How does a small protein grip a surface where oily side chains lie among charges of both signs and exposed backbone? That is the problem at this site on a transport-associated OB type 2 domain-containing protein from Cyanophyceae. Its strands present an arginine and aromatic rings, and a neighbouring loop carries an aspartate, prolines and aliphatic side chains.

Target sequence: MTQTNFLPARRQGNIWETEVGNFELPIDYTNDTGEIMIRQEGLKLEATTDSPVFIHSRRFLGREYLYCLKTASGKEIHPRTIADIPLPIGARVQVSVPGDTVKVFPQ

Starting minibinder, 82 residues: SILKYKDELREYARKLAKARSLFAGLSEKEYIKELEQIFKEKIRGLLGENYEVNVKVTLKKGKIIFTIIDENGESLVLEVPQ

Predicted structure:
């Protein structure tokens, strides 16, 4: 299981648009496309009814849950969280990242 | 043994019952299945990933009943308010 997620992204000013959410990053690039590299533990999840992103599966790792999220396009994203009660399989989620913990690789 | 953790499992069952809003959008059948899976995961976290256990959840008026039968034939019934 990789510990890093790569999200194709397009830039609109300081906003990087991805399939799982739009992230405000303070770095200004000349290119309009790239990939956002995010470690599994850097992805934050919040249950919501309005997202096409959902929990496809979940694995218990002792103190953590490792999720497999599916996007509308069928791509997989793997967040890892510490939680006492997990999010249910099938739950729809909004994804966010702390802006200072991601790296962007312009194309 | 699951009996060693009876009080901790009962408290977790109460927490699950209070967290009903996380399961909004699930049918009753899906809700029961998730409770069973989550509780099984909790037990395996306490007793080991390979611990064999079956969990059955029954919804009765005002109550959630967790019935647990483990690989040693020990059983535990936990009843919490809904």
């Amino acid at each position: 299981m990789t510990q890093t997620n790569f999200l194709p992204a397009r830039r609109q000013g300081n906003i990087w648009e991805t399939e799982v959410g739009n992230f405000e990053l303070p770095i200004d690039y000349t290119n309009d496309t790239g990939e956002i590299m995010i470690r599994q533990e850097g992805l934050k999840l919040e249950a919501t009814t309005d997202s096409p992103v959902f929990i496809h599966s979940r694995r218990f790792l002792g103190r953590e849950y490792l999720y497999c999220l599916k996007t509308a396009s069928g791509k997989e994203i793997h967040p890892r969280t510490i939680a006492d009660i997990p999010l249910p399989i099938g739950a729809r989620v909004q994804v966010s990242v702390p802006g200072d913990t991601v790296k962007v690789f312009p194309q | 043994s699951i009996l060693k953790y009876k009080d901790e499992l009962r408290e977790y069952a109460r927490k699950l019952a209070k967290a009903r809003s996380l399961f909004a959008g699930l049918s009753e059948k899906e809700y029961i299945k998730e409770l069973e899976q989550i509780f099984k995961e909790k037990i395996r976290g306490l007793l080991g990933e390979n611990y064999e256990v079956n969990v059955k959840v029954t919804l009765k008026k005002g109550k959630i009943i967790f019935t647990i039968i483990d690989e040693n034939g020990e059983s535990l019934v936990l009843e919490v308010p809904q």

All structures and outcomes here come from computation, not from measurement. Each trial mutates the best design so far, called the template, and is judged against it.

Problem: Does L26M strengthen binding to the target?

Solution: No, predicted binding stays about the same. Leu26, in a binder loop, only grazes target Pro88 and Ile89. Methionine settles against Pro88, but the closer contact brings no clear benefit, and the template keeps leucine.

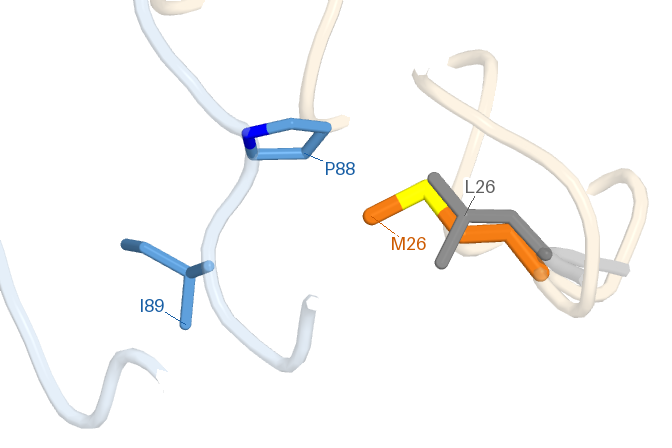
L26M beside target Pro88 and Ile89, with the old side chain gray, the new one orange and target residues blue. Throughout, dashed lines are the polar contacts of just the one model drawn; the text goes by what most predictions agree on, which may be fewer bonds.

Problem: Is the binder worse than the template after Y12M, F23W, E41R and E49D?

Solution: Yes, it is predicted to bind far worse, and no reliable bound arrangement emerges. In the template, Tyr12 engages target Asp84 and Ile85, Phe23 meets target Pro88, Glu41 pairs with target Arg58, and Glu49 brushes target Arg59. Reversing the charge beside Arg58 may hurt, but no single mutation can be blamed.

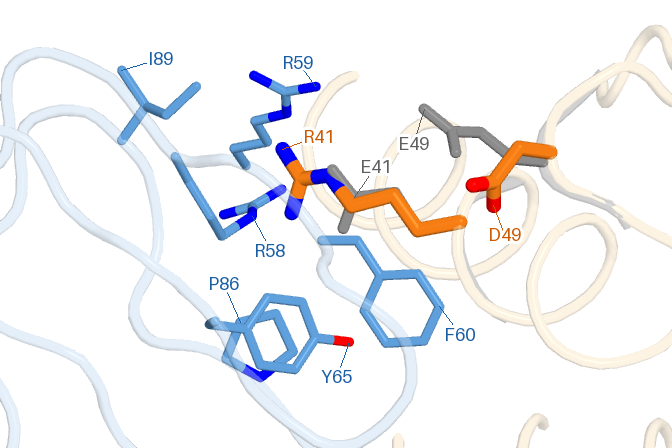
E41R and E49D, overlaid on the template's pose, near target Arg58, Arg59 and Phe60.

Problem: Does F39I make this a better or a worse binder?

Solution: Neither; the prediction is comparable. Position 39 lies in the binder's second helix, where neither side chain keeps a lasting contact with the target. The template is unchanged.

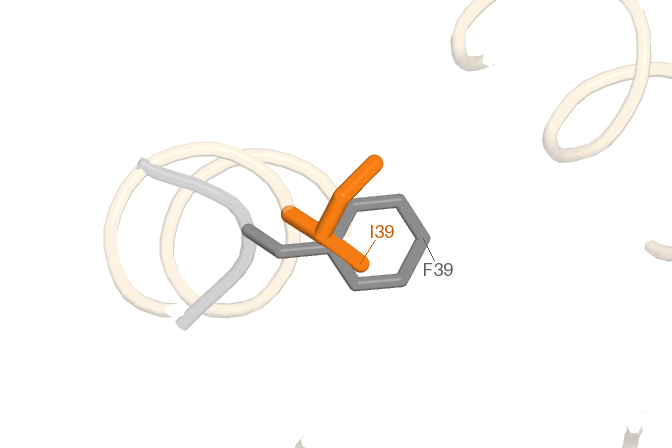
F39I, with no target residue near enough to draw.

Problem: Does binding get worse or better with T67N?

Solution: Most likely neither, by the prediction. Threonine and asparagine alike stay out of the interface at this spot on the binder's second strand, and Thr67 remains.

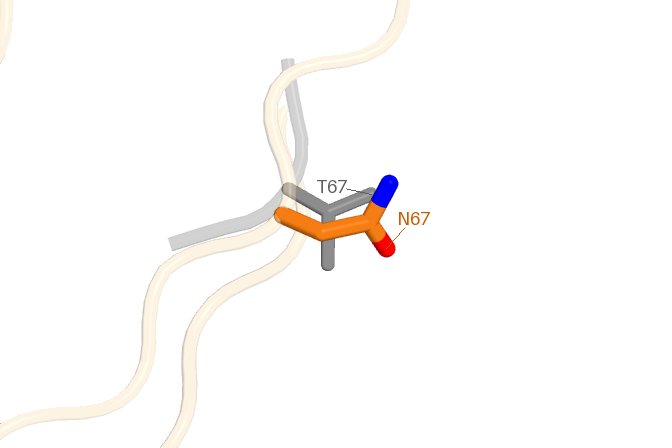
T67N, with no target residue within drawing range.

Problem: Would you expect E41Y to loosen the binder's hold?

Solution: No, the modelled hold tightens. Glu41, on the binder's second helix, forms a salt bridge with target Arg58 and rests on Phe60. Tyrosine gives up the charge pair and lies against target Arg58, Phe60 and Tyr65, suggesting that a broad ring suits this patch. Elsewhere, binder Lys15 and Leu22 gain contact with target Ile85 and Pro88 respectively, and binder Gln37 hydrogen-bonds to Arg58. This variant becomes the template.

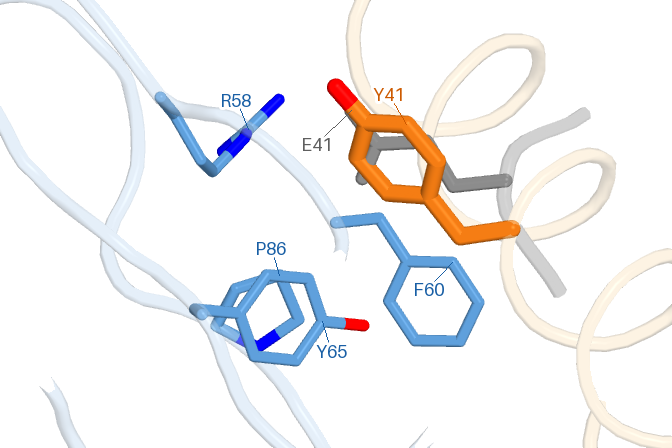
E41Y among target Arg58, Phe60, Tyr65 and Pro86.

Problem: Do K15L, Q37L, I38Y and Y41D strengthen binding?

Solution: No, predicted binding is far weaker, with no dependable pose. The binder gives up Lys15's salt bridge to target Asp84, Gln37's hydrogen bond to target Arg58 and the Tyr41 ring, while a bulky tyrosine replaces Ile38 against target Pro86. Any of these could contribute.

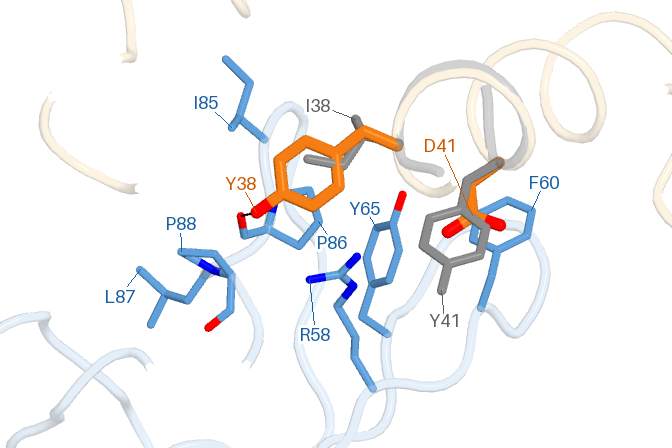
I38Y and Y41D near target Arg58, Phe60, Tyr65 and Pro86.

Problem: Is the binder worse after K15I, L22F, F23K and Q37L?

Solution: Yes, it is computed to bind far worse and cannot be placed with confidence. Binder Lys15 and Gln37 lose the polar groups that meet target Asp84 and Arg58, and binder Leu22 and Phe23, both against target Pro88, are replaced. Lysine seems a poor partner for proline, though its effect is not isolated.

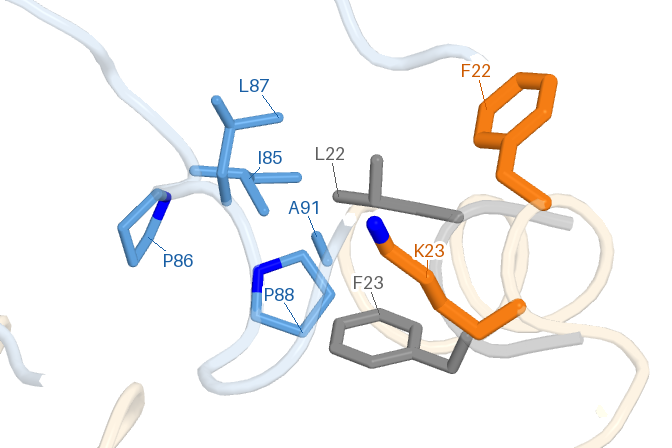
L22F and F23K, overlaid on the template's pose, near target Ile85, Leu87 and Pro88.

Problem: Does I38L turn this into a better or a worse binder?

Solution: A far worse one, in the prediction. Ile38 on the binder's second helix sits against target Pro86, whereas the leucine variant finds no convincing pose. The two side chains are equal in size and similarly oily, so the position of the branch probably matters.

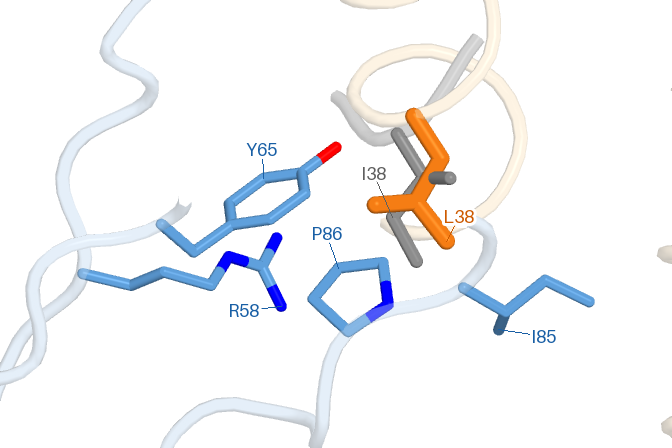
I38L near target Arg58, Tyr65, Ile85 and Pro86.

Problem: Does binding get worse or better with G25F, K29E, F39I and E52K?

Solution: Better, the prediction says. Gly25 in a binder loop has no stable contact, but phenylalanine there covers target Pro88, Gly90 and Ala91. The other mutated positions stay off the target. Binder Glu34 regains a hydrogen bond to the backbone of target Ile89, while binder Leu22 leaves Pro88. The new ring is a plausible cause but is not tested alone, and all four mutations enter the template.

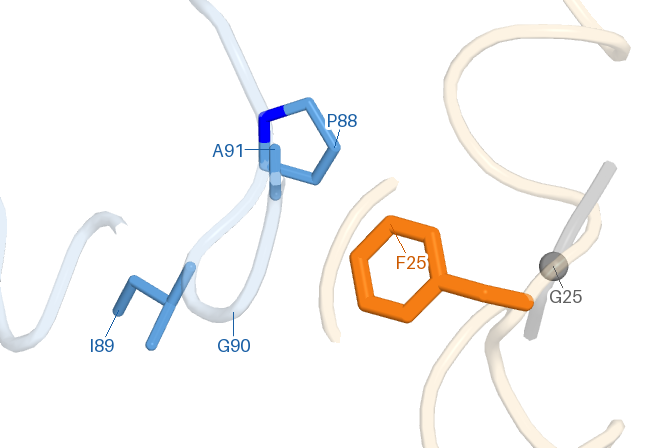
G25F beside target Pro88, Ile89, Gly90 and Ala91.

Problem: Would you expect A19S to loosen the hold?

Solution: No, the computed hold is essentially unchanged. Alanine and serine both merely skim target Ile85 from the binder's first helix, and the hydroxyl finds no target partner. Ala19 stays.

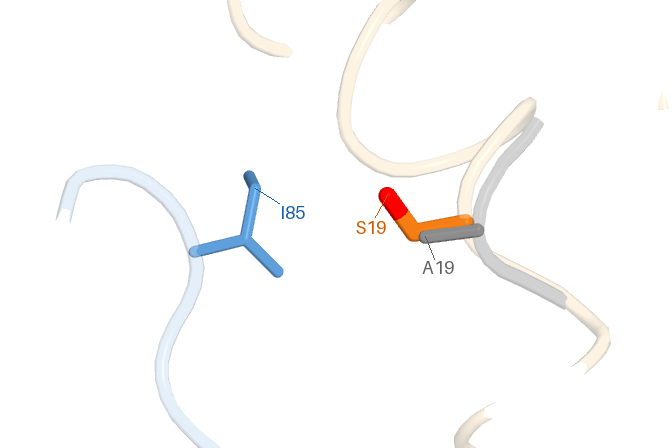
A19S beside target Ile85.

Problem: Does Y12A strengthen binding?

Solution: No, predicted binding gets much weaker. Tyr12, on the binder's first helix, lies over target Asp84 and Ile85 and hydrogen-bonds to the Asp84 backbone. Alanine, with neither ring nor hydroxyl, loses all of this. Binder Leu22 returns to target Pro88, evidently without making up the loss.

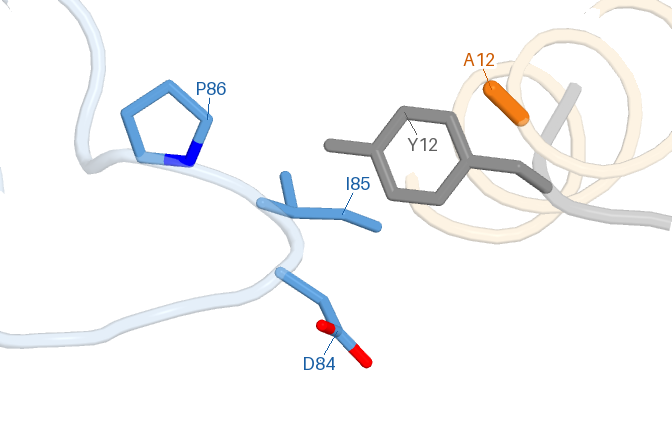
Y12A near target Asp84, Ile85 and Pro86.

Problem: Is the binder worse than the template after Y12F, A19E, F25A and I38T?

Solution: Yes, it is expected to bind far worse, and no trustworthy pose results. The binder loses Tyr12's hydroxyl and Phe25's ring, gains a charge near target Ile85, and offers target Pro86 a smaller, more polar partner. These effects cannot be separated.

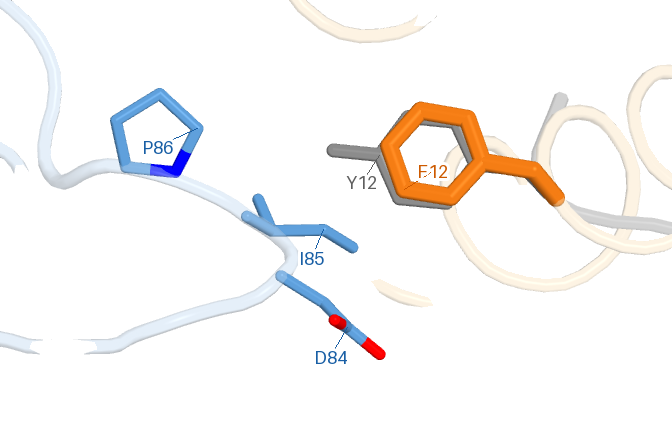
Y12F near target Asp84, Ile85 and Pro86.

Problem: Does Y41R make a better or a worse binder?

Solution: A worse one, as modelled. Binder Tyr41 rests on target Phe60 and Tyr65, while arginine keeps only Phe60. Losing the ring probably costs packing, and a positive charge may be unwelcome near target Arg58.

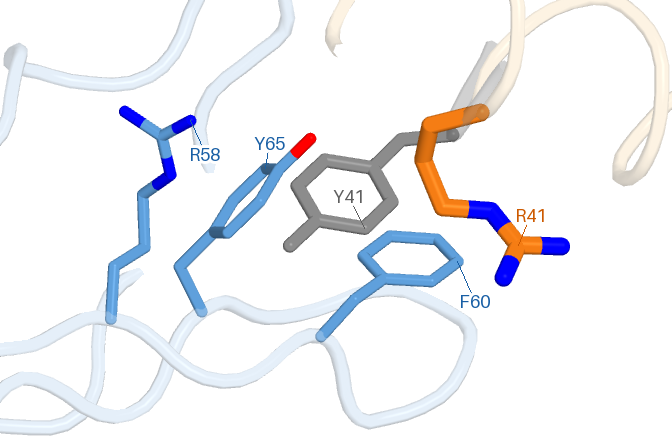
Y41R beside target Arg58, Phe60 and Tyr65.

Problem: Does binding get worse or better with L3F, A19N, F25Y and Y41E?

Solution: Much worse, by the prediction. Binder position 3 stays off the target, and position 19 still just brushes target Ile85. Binder Tyr25 keeps the ring's contacts and adds hydrogen bonds to the backbone of target Pro88, Ile89 and Ala91. Binder Glu41 still touches target Phe60 and Tyr65, hydrogen-bonds to the latter and pairs with Arg58, which loses its bond to binder Gln37. These contacts do not explain so large a drop, although burying polar groups carries a cost in lost water.

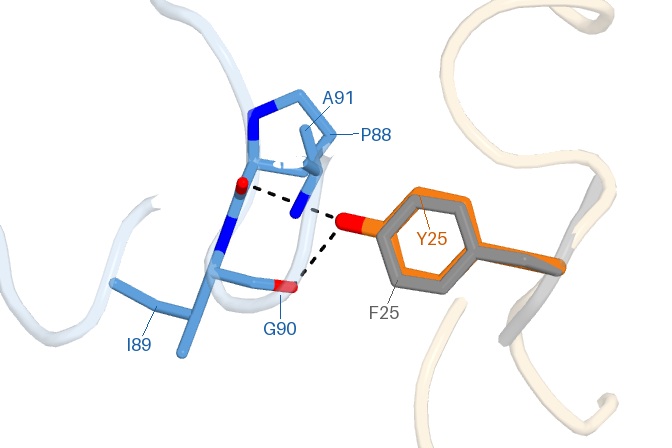
F25Y beside target Pro88, Ile89, Gly90 and Ala91.

Problem: Would you expect K15N, K18Q, F25L and Y41E to loosen the hold?

Solution: Yes, the predicted hold loosens greatly. Binder Asn15 lacks the salt bridge to target Asp84, and binder Leu25 leaves the target's Pro88 patch, only grazing Arg92. Binder Glu41 trades packing against target Phe60 and Tyr65 for a salt bridge with Arg58, whose bond to binder Gln37 disappears. Binder position 18 makes no lasting contact either way. The damage is probably shared.

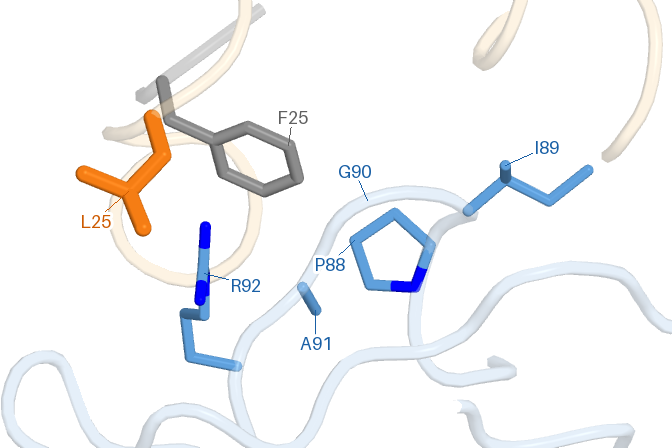
F25L near target Pro88, Gly90, Ala91 and Arg92.

Problem: Does E34T strengthen binding?

Solution: No, computed binding is far weaker. Glu34, on the binder's second helix, pairs with target Arg58, leans on Pro88 and hydrogen-bonds to the Ile89 backbone. Threonine, shorter and uncharged, hardly reaches Pro88. New contacts from binder Leu22 to target Leu87 and Pro88 do not compensate, so Glu34 stays.

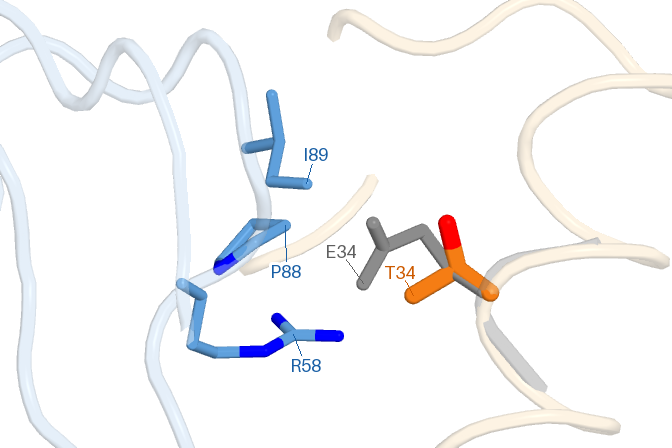
E34T near target Arg58, Pro88 and Ile89.

Problem: Is the binder worse after D7E and I32L?

Solution: No, it is predicted to bind better. Neither position, on the binder's first and second helices respectively, has a steady contact before or after. Yet binder Tyr41 now touches and hydrogen-bonds to target Arg58, and binder Leu22 meets target Pro88, while binder Glu34 loses its bond to target Ile89. The effect appears indirect, and its cause is unclear. Both mutations join the template.

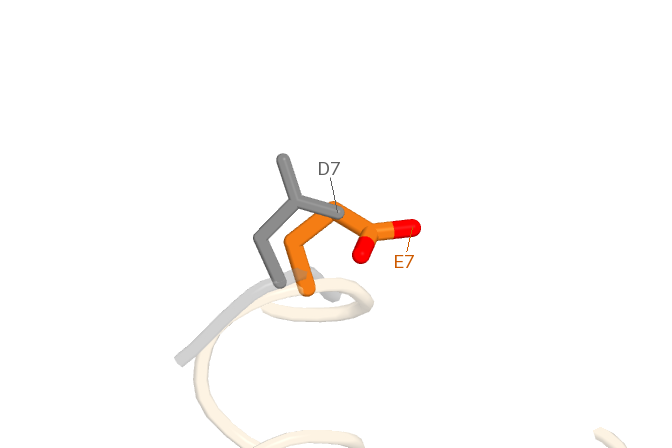
D7E, with no target residue close enough to show.

Problem: Do K15D, I38Q, G45Y and N72D make a better or a worse binder?

Solution: A far worse one, as predicted. Binder Asp15 faces target Asp84 with a like charge where lysine forms a salt bridge, a plausible source of repulsion. Binder Gln38 stays against target Pro86 and bonds to its backbone. Binder Tyr45 reaches target Arg63, where glycine only skims Phe60 and Gly62, and binder position 72 remains uninvolved. Binder Lys42 pairs with Asp84, but binder Tyr41 loses its hydrogen bond to target Arg58. The template stands.

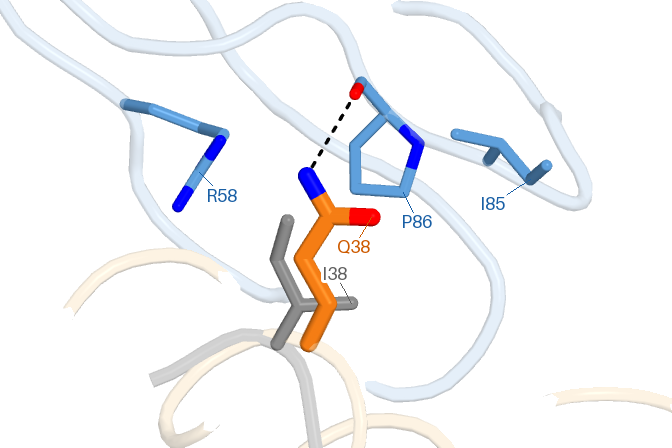
I38Q near target Arg58, Ile85 and Pro86.

The best design overall carries D7E, G25F, K29E, I32L, F39I, E41Y and E52K, and is predicted to bind far better than the starting design.

Final sequence: SILKYKEELREYARKLAKARSLFAFLSEEEYLKELEQIIKYKIRGLLGENYKVNVKVTLKKGKIIFTIIDENGESLVLEVPQ

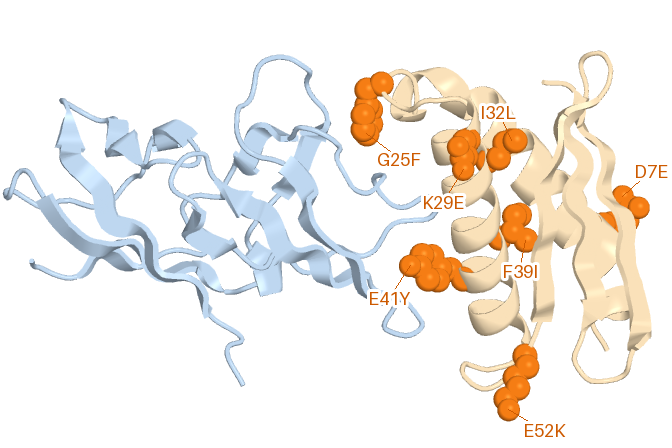
The final complex, with the target pale blue, the binder pale orange and side chains that differ from the start as orange spheres.

The predictions favor a binder that covers the target's loop from Asp84 to Ala91 with nonpolar side chains and meets the site's charges with opposite ones. Single mutations give the firmest evidence. The binder does best with tyrosine at 12 over target Asp84 and Ile85, glutamate at 34 against target Arg58, isoleucine at 38 on target Pro86, and tyrosine at 41 across target Arg58, Phe60 and Tyr65.

Contacts and combined mutations suggest the rest: binder Lys15 for target Asp84, binder Gln37 for target Arg58, and binder Leu22, Phe23 and Phe25 around target Pro88. Binder Leu16 and Arg44 touch target Ile85 and Phe60 respectively, but are untested.

The predictions discourage shrinking binder Tyr12, swapping Glu34 for a short neutral residue, moving the branch of Ile38, and placing like charges near target Asp84 or Arg58. Extra hydrogen bonds are no guarantee of improvement on this surface, where well-fitted rings and aliphatic side chains appear to be the safer choice.